User: The target is the bacterial DNA mismatch repair protein MutS, possibly just one domain of it.

Target sequence: MMNNIAKFLINGTLDLHTFHPSDVKALVPDYLIECKKIGIYDVRIIHGKGTGVLRGIVHSVLSELSYVAHFQLAGESEGAWGATLVTLKRIASP

Starting nanobody, numbered sequentially along the chain: QVQLQESGGGLVQAGGSLRLSCAASGSISSIYSMGWYRQAPGKQREFVAISYGSFKFYAGSVKGRFTISRDNAKNTVYLQMNSLEPEDTAVYYCNVVTTTNDYWGQGTQVTVSA

Modelled complex:
């Protein structure tokens, strides 16, 4: 059961429950870029178990991002079915 | 610990502008994000805008019309609302997030008449 309003932090966990689905396509890439800038390469995106619409949007977006190495639905201990685990490409920079 | 004082709401005609302010006081050295949410009667509270460091993000419905800004010296977040529409009518809530807690203002009413 999701909380009412989740805290927003650039800390590797993005909870989408208070965002309109139409905003998710823009939010997810921007959040991941901010995470990468501060050295966070393993990100959890919480989209809920509900209808699966938000999950579908998230997976569609992730599949198009060149800086995403892979993603998968979370296991039971990691927010199963209600979250997607994202691994970002680790490209060395100066 | 953190107290929030919101101001700047009111009644305005469509096409008009308002500037909301939210000043944080108390144990403020650990504030990470400041943002705005709104709730119209009978609807769920919805995201409007967030500021986290240099990162800013807007709901699609307000992007281009609303601008979030922060004065870190005053621990104050602002929402400049231009080109207001009747659909923007809502109670606007300030949200402040630290590593351990989040805080909410009491809300300020914005009413946009046709």
């Amino acid at each position: 059961m999701m909380n009412n309003i989740a805290k927003f932090l650039i800390n590797g966990t993005l909870d989408l429950h208070t965002f309109h689905p139409s905003d998710v396509k823009a939010l997810v890439p921007d959040y991941l870029i901010e995470c990468k800038k501060i050295g966070i390469y393993d990100v959890r995106i919480i989209h809920g178990k509900g209808t699966g619409v938000l999950r579908g949007i998230v997976h569609s977006v992730l599949s198009e991002l060149s800086y995403v190495a892979h993603f998968q639905l979370a296991g039971e201990s990691e927010g199963a079915w209600g979250a997607t685990l994202v691994t970002l490409k680790r490209i060395a920079s100066p | 610990q953190v107290q929030l004082q919101e101001s700047g709401g009111g009644l305005v005609q469509a096409g008009g502008s308002l500037r909301l302010s939210c000043a944080a006081s108390g144990s403020i050295s650990s504030i990470y994000s400041m943002g705005w949410y709104r709730q119209a009667p009978g609807k769920q509270r919805e995201f409007v805008a967030i500021s986290y460091g240099s990162f800013k993000f807007y709901a699609g419905s307000v992007k281009g019309r609303f601008t979030i800004s922060r004065d870190n010296a005053k621990n104050t977040v602002y929402l400049q609302m231009n080109s207001l529409e009747p659909e923007d009518t809502a109670v606007y809530y300030c949200n402040v997030v630290t590593t351990t807690n989040d805080y909410w203002g009491q809300g300020t009413q914005v009413t946009v008449s046709a």

All structures and changes in binding here are computational predictions, unconfirmed by measurement.

The first variant is T98N, in the binder's CDR3, where T98 only grazes target L9. What happens?

Reply: It ranks higher, so T98N enters the baseline. N98 also just brushes L9, and the contacts don't explain the gain.

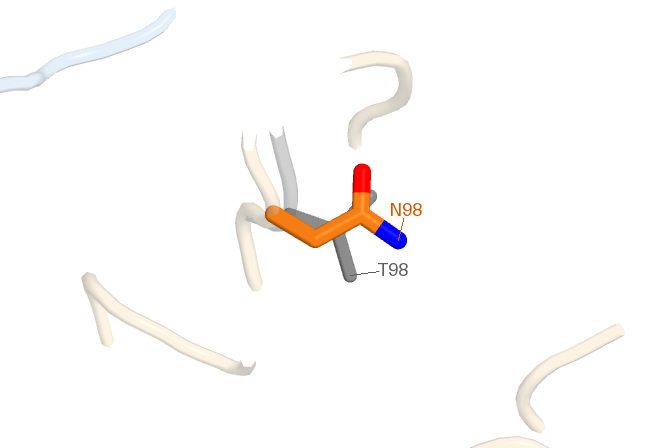
T98N, with no target residue near enough to draw; close-ups show old side chains in gray, new ones in orange and target residues in blue. These views use one predicted model apiece and draw its polar contacts as dashes; the description keeps to bonds found in a majority of the models.

User: What about I28V with Y52Q? I28 in CDR1 has no stable contact, while Y52 in CDR2 rests against target F8, L9 and I10.

Reply: Predicted binding is weaker, and the baseline stays. V28 remains uninvolved. Q52 touches I10 and hydrogen-bonds to its backbone but gives up F8 and L9, while binder F57 picks up target F19. The lost hydrophobic coverage may outweigh the new bond here.

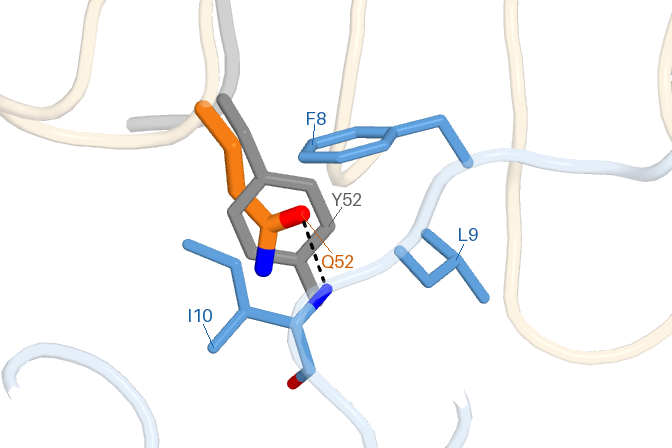
Y52Q beside target F8, L9 and I10.

User: And I28V alone, at that same noncontacting position?

Reply: It ranks about the same and is not kept. Valine makes no lasting contact either, which points to Y52Q as the likely cost in the previous pair.

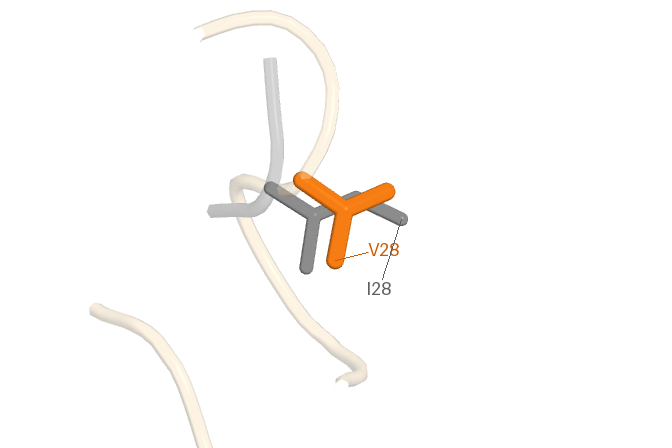
I28V, with no target residue close enough to show.

User: How does S33D with T100L fare? S33 in CDR1 hydrogen-bonds to the backbone of target F8, and the backbone of T100 in CDR3 bonds to target K7.

Reply: The variant ranks far lower, with no reliable bound structure to read contacts from. Aspartate may place a poorly solvated charge against the target's backbone, but the two mutations are not separated.

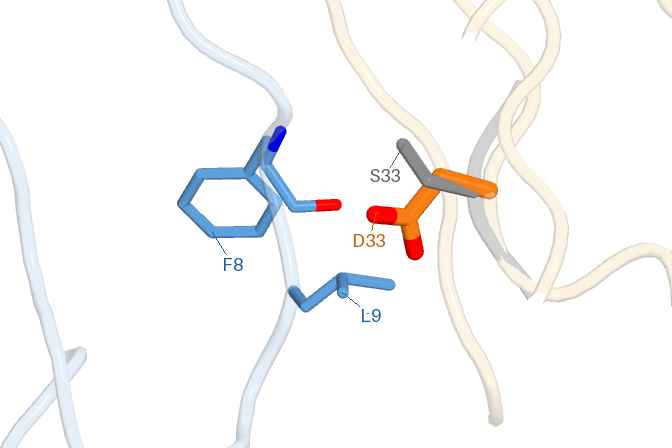
S33D near target F8 and L9, with the variant overlaid on the earlier pose.

User: Suppose Y52M replaces the ring that lies on target F8, L9 and I10.

Reply: Predicted binding is much weaker, and the nanobody has no convincing placement. Hydrophobicity alone seems insufficient: methionine offers neither tyrosine's broad, flat face nor glutamine's hydrogen-bonding amide.

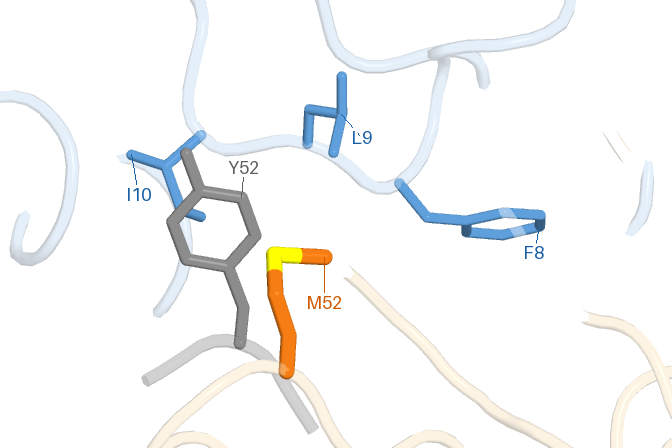
Y52M with target F8, L9 and I10.

User: What if Y52D comes with F55Y? Y52 covers target F8 through I10, and its CDR2 neighbor F55 touches F8, I10, D30 and E34.

Reply: This ranks far lower, and the way it would dock is uncertain. Aspartate brings a short, charged side chain to a hydrophobic patch, and the added hydroxyl at 55 might crowd its surroundings. Either could be responsible.

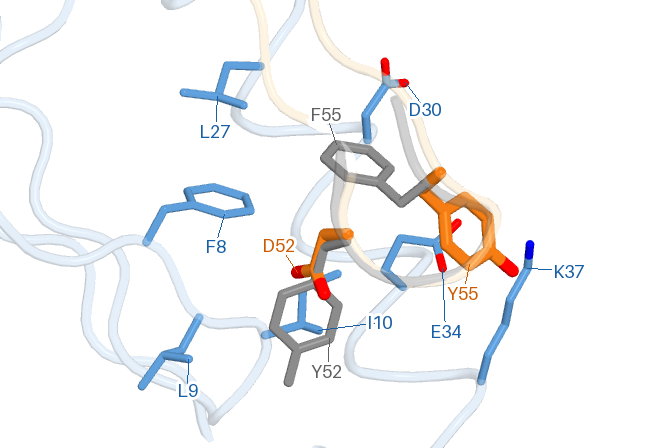
Y52D and F55Y overlaid on the earlier pose, among target F8, L9, I10, L27, D30, E34 and K37.

User: Binder F57, also in CDR2, lies against D23, A26 and L27 on a target helix. What does F57S do?

Reply: The modelled interaction gets much weaker, and no dependable complex emerges. Serine is probably too small and polar to cover A26 and L27. Because it is the only mutation, it marks 57 as an important position.

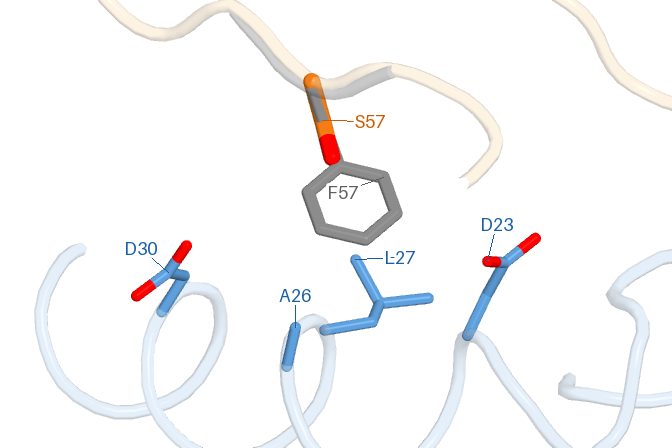
F57S superimposed on the earlier pose, facing target D23, A26, L27 and D30.

User: Consider Y32F plus F57T. Y32 in CDR1 contacts target L9, and F57 sits on that helix.

Reply: The pair ranks far lower and has no trustworthy binding position. Y32F removes only a hydroxyl, whereas F57T removes a whole ring. Given the serine result, F57T is the likelier cause, though it is not isolated.

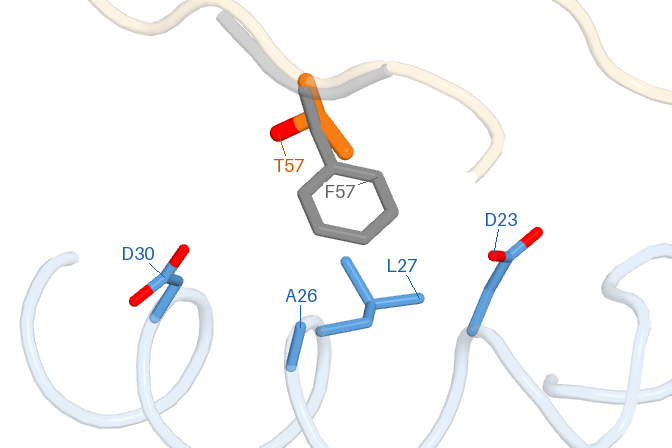
F57T in the earlier pose, alongside target D23, A26, L27 and D30.

User: How about larger residues at those L9 and helix contacts, Y32W and F57R?

Reply: Predicted binding is far weaker, with the docking unresolved. Arginine could in principle pair with target D23 or D30, but it is probably a poor substitute for a ring over A26 and L27. The bulk of W32 may also contribute.

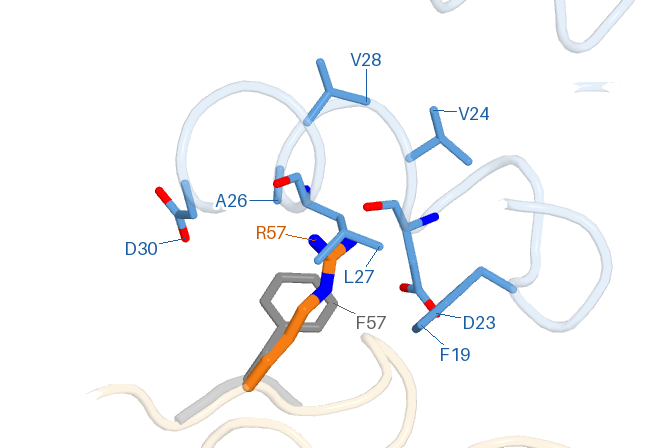
F57R laid onto the earlier pose, near target F19, D23, V24, A26, L27, V28 and D30.

User: N101 in the binder's CDR3 makes only glancing contact with target K7. What comes of N101E?

Reply: The ranking is essentially unchanged, so N101 stays. Glutamate likewise only skims K7. Opposite charges near each other don't guarantee a salt bridge, particularly where water can surround both.

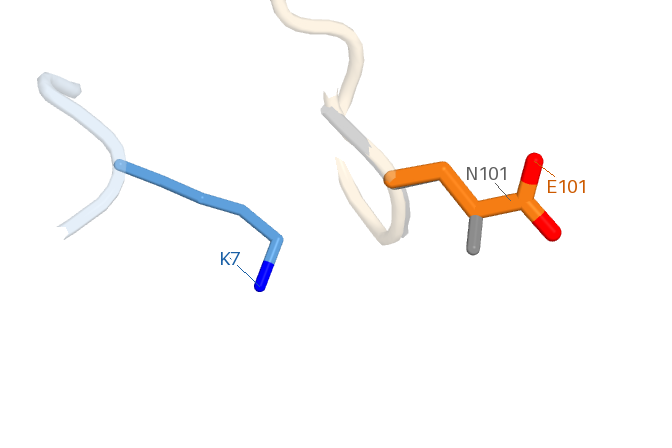
N101E next to target K7.

User: Next is T100I, where the binder's backbone hydrogen-bonds to target K7.

Reply: Predicted binding holds level, and the mutation is not adopted. I100 keeps the bond, as a main-chain contact can with a different side chain. This tolerance for a hydrophobic residue makes S33D the stronger suspect in the S33D and T100L pair.

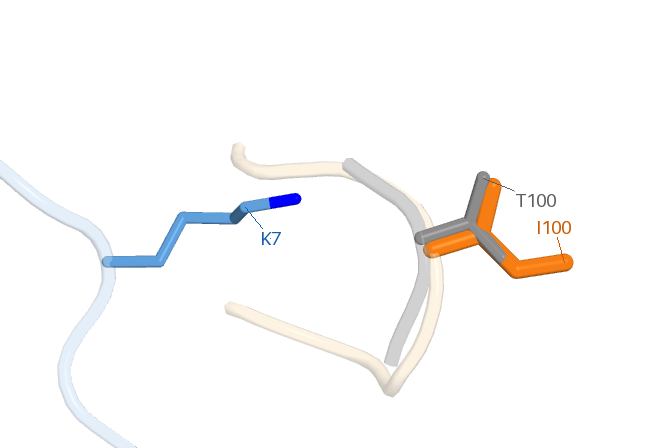
T100I beside target K7.

User: And a polar replacement at that K7 contact, T100N?

Reply: It ranks about even with the baseline, which keeps T100. The backbone bond survives again, suggesting that side-chain identity matters little here.

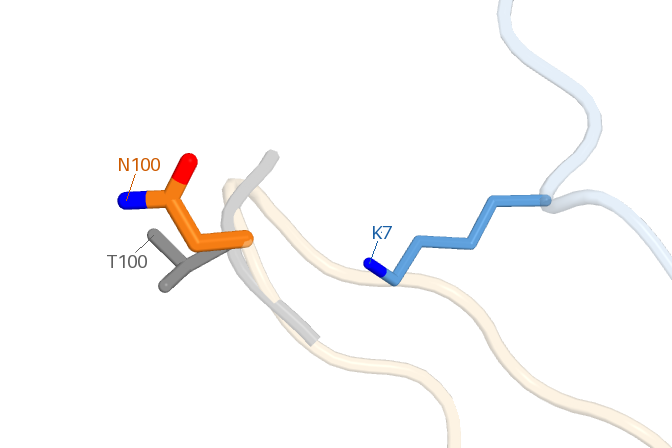
T100N and target K7.

User: What about N101G with D102I? Binder N101 brushes target K7, and D102 lies against it.

Reply: The modelled interaction gets much weaker. G101 loses touch with the target, while I102 contacts A6 and K7. The bond from binder T100 to K7 disappears, as does binder Y37's contact with target I5. Removing a negative charge beside the lysine could hurt, and glycine could loosen CDR3, but their shares are unknown.

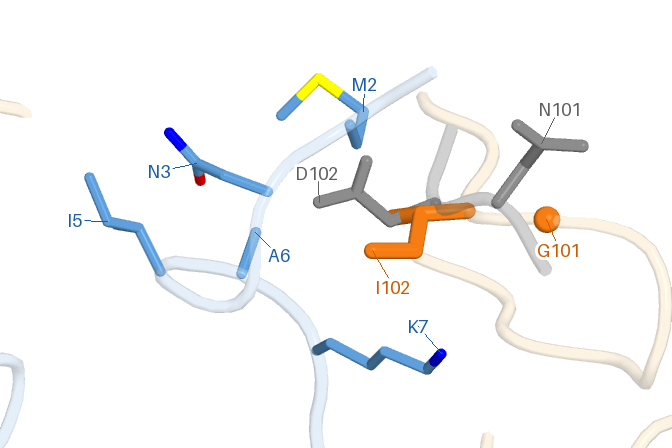
N101G and D102I with target M2, N3, I5, A6 and K7.

User: Take Y52V and F57P together, replacing the rings on the target's F8 to I10 stretch and on D23, A26 and L27.

Reply: That ranks far lower, without a credible bound arrangement. Both replacements offer much less surface, and proline may also distort the binder's backbone. The result fits the earlier losses at these positions.

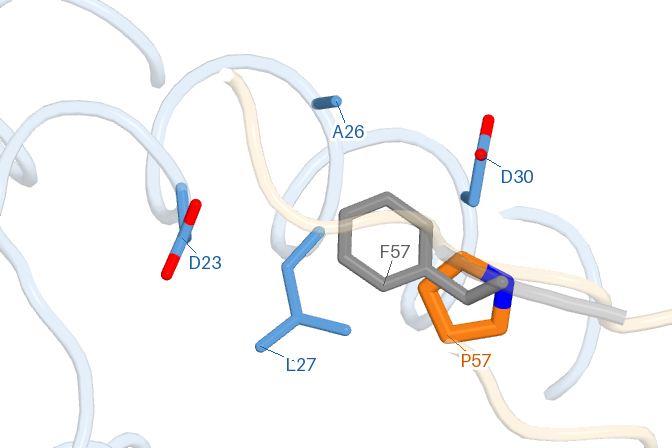
F57P facing target D23, A26, L27 and D30.

User: What happens when I31L is paired with Y52Q? I31 in CDR1 has no persistent contact, and Y52 covers target F8, L9 and I10.

Reply: Predicted binding is stronger, and both mutations join T98N in the baseline. L31 lightly touches L9, and Q52 again contacts I10 and bonds to its backbone. Binder S33 now nestles against F8 and binder I50 reaches F19, while the Y32 contact with L9 and the T100 bond to K7 are lost.

Since Y52Q ranks lower when paired with I28V, its effect seems to depend on context. L31 may let the loops settle in a way that suits glutamine, but without I31L alone, the credit belongs to the pair.

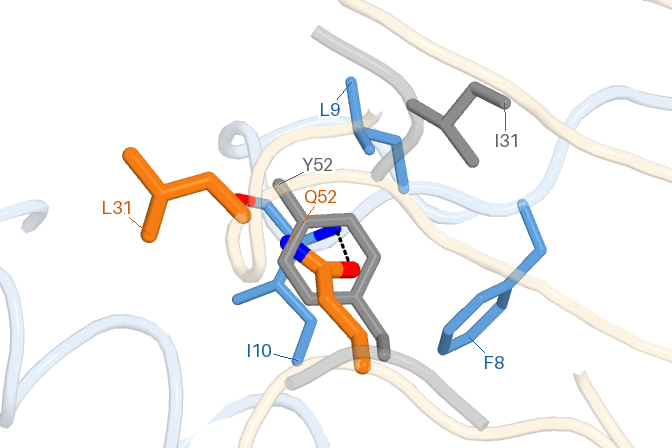
I31L and Y52Q with target F8, L9 and I10.

User: In this baseline, binder Y32 has no regular contact with the target. What does Y32D do?

Reply: It ranks about the same and is not carried forward. D32 stays off the target too, which probably explains why such a large chemical change is tolerated.

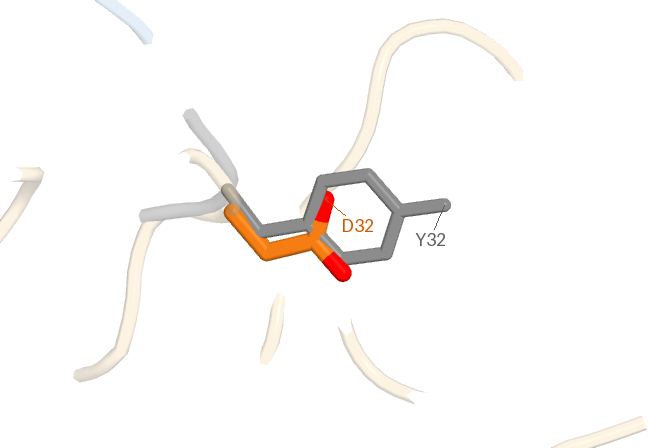
Y32D, with no target residue within drawing range.

User: How does F57W compare, where the phenyl ring meets target D23, A26 and L27?

Reply: It ranks lower, so F57 remains. W57 keeps those contacts and adds both packing and a hydrogen bond with D30, and binder F47 gains a backbone bond to target T18. However, binder S33, Y37 and I50 lose their packing against F8, I5 and F19, respectively. The larger ring appears to shift the nanobody, trading a local gain for a poorer fit elsewhere.

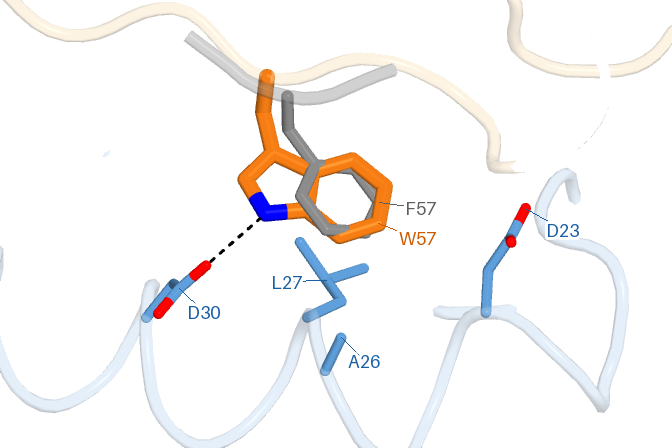
F57W against target D23, A26, L27 and D30.

User: Binder I50 in CDR2 touches target F8 and F19. What about I50M?

Reply: The modelled interaction gets weaker, and I50 is retained. M50 keeps F8 but loses F19. Binder F47 gains contact with F8 and T99 forms a backbone bond to K7, yet S33 and F55 no longer pack against F8, and F57 leaves D23. Isoleucine's compact, branched shape may fit these target rings better than a flexible chain does.

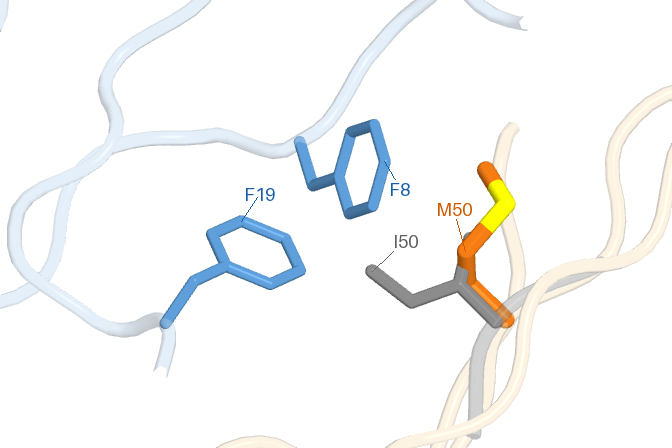
I50M with target F8 and F19.

User: And S33Q? Binder S33 bonds to the backbone of target F8 and sits snugly against F8 and L9.

Reply: Predicted binding is much weaker, and no well-defined complex forms. Glutamine can hydrogen-bond, but it is probably too long for this tight spot. Together with the S33D pair, this suggests a need for a small, neutral side chain.

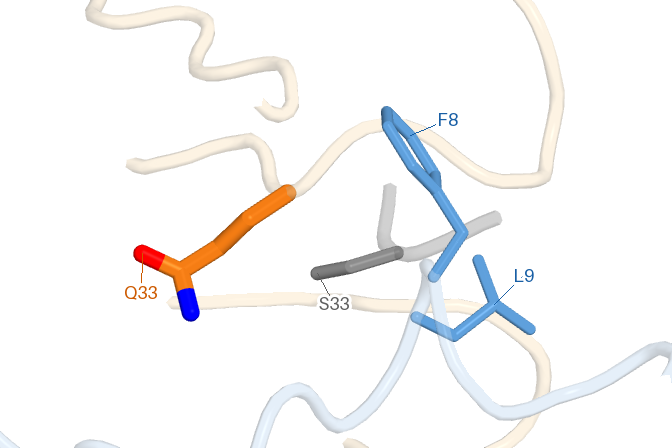
S33Q beside target F8 and L9.

User: Which design is best overall, and what does this target want from a binder?

Reply: The best carries I31L, Y52Q and T98N. It ranks far higher than the start, with moderate confidence in its predicted interface.

Final sequence: QVQLQESGGGLVQAGGSLRLSCAASGSISSLYSMGWYRQAPGKQREFVAISQGSFKFYAGSVKGRFTISRDNAKNTVYLQMNSLEPEDTAVYYCNVVNTTNDYWGQGTQVTVSA

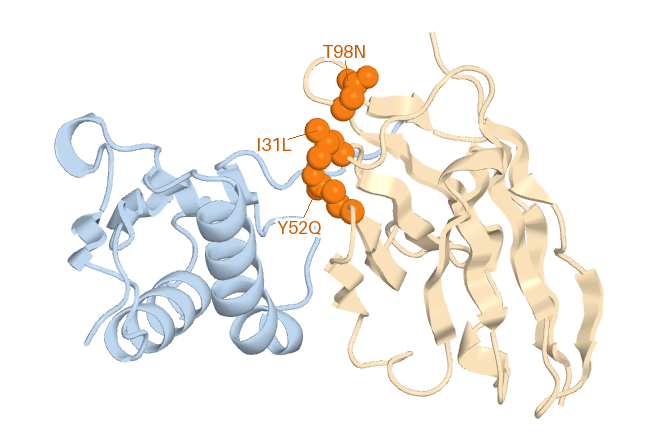
The final complex, with the target pale blue, the binder pale orange and side chains that differ from the start as orange spheres.

The predictions favor a close fit along the target loop from I5 to I10, with hydrophobic coverage of F19 and the nearby helix. On the binder, they favor small S33 bonding to the F8 backbone, branched I50 touching F8 and F19, and phenylalanine at 57 over A26 and L27. Position 52 does well with tyrosine's broad face or, alongside L31, glutamine's bond to the I10 backbone. N98 is preferred to threonine for unclear reasons.

F55 and D102 are worth keeping, although each is changed only in a pair. Binder Y37, R45 and W104 against I5, F47 against F19, G60 bonded to D23 and V97 against K7 and L9 complete the interface, but their alternatives are untested. Positions 28, 100 and 101 tolerate the single mutations tried, as does 32 once it is off the target.

The predictions argue against enlarging or charging position 33, putting methionine at 50 or 52, and shrinking or enlarging the ring at 57. An added hydrogen bond is no assurance of stronger predicted binding when it comes at the expense of the surrounding fit.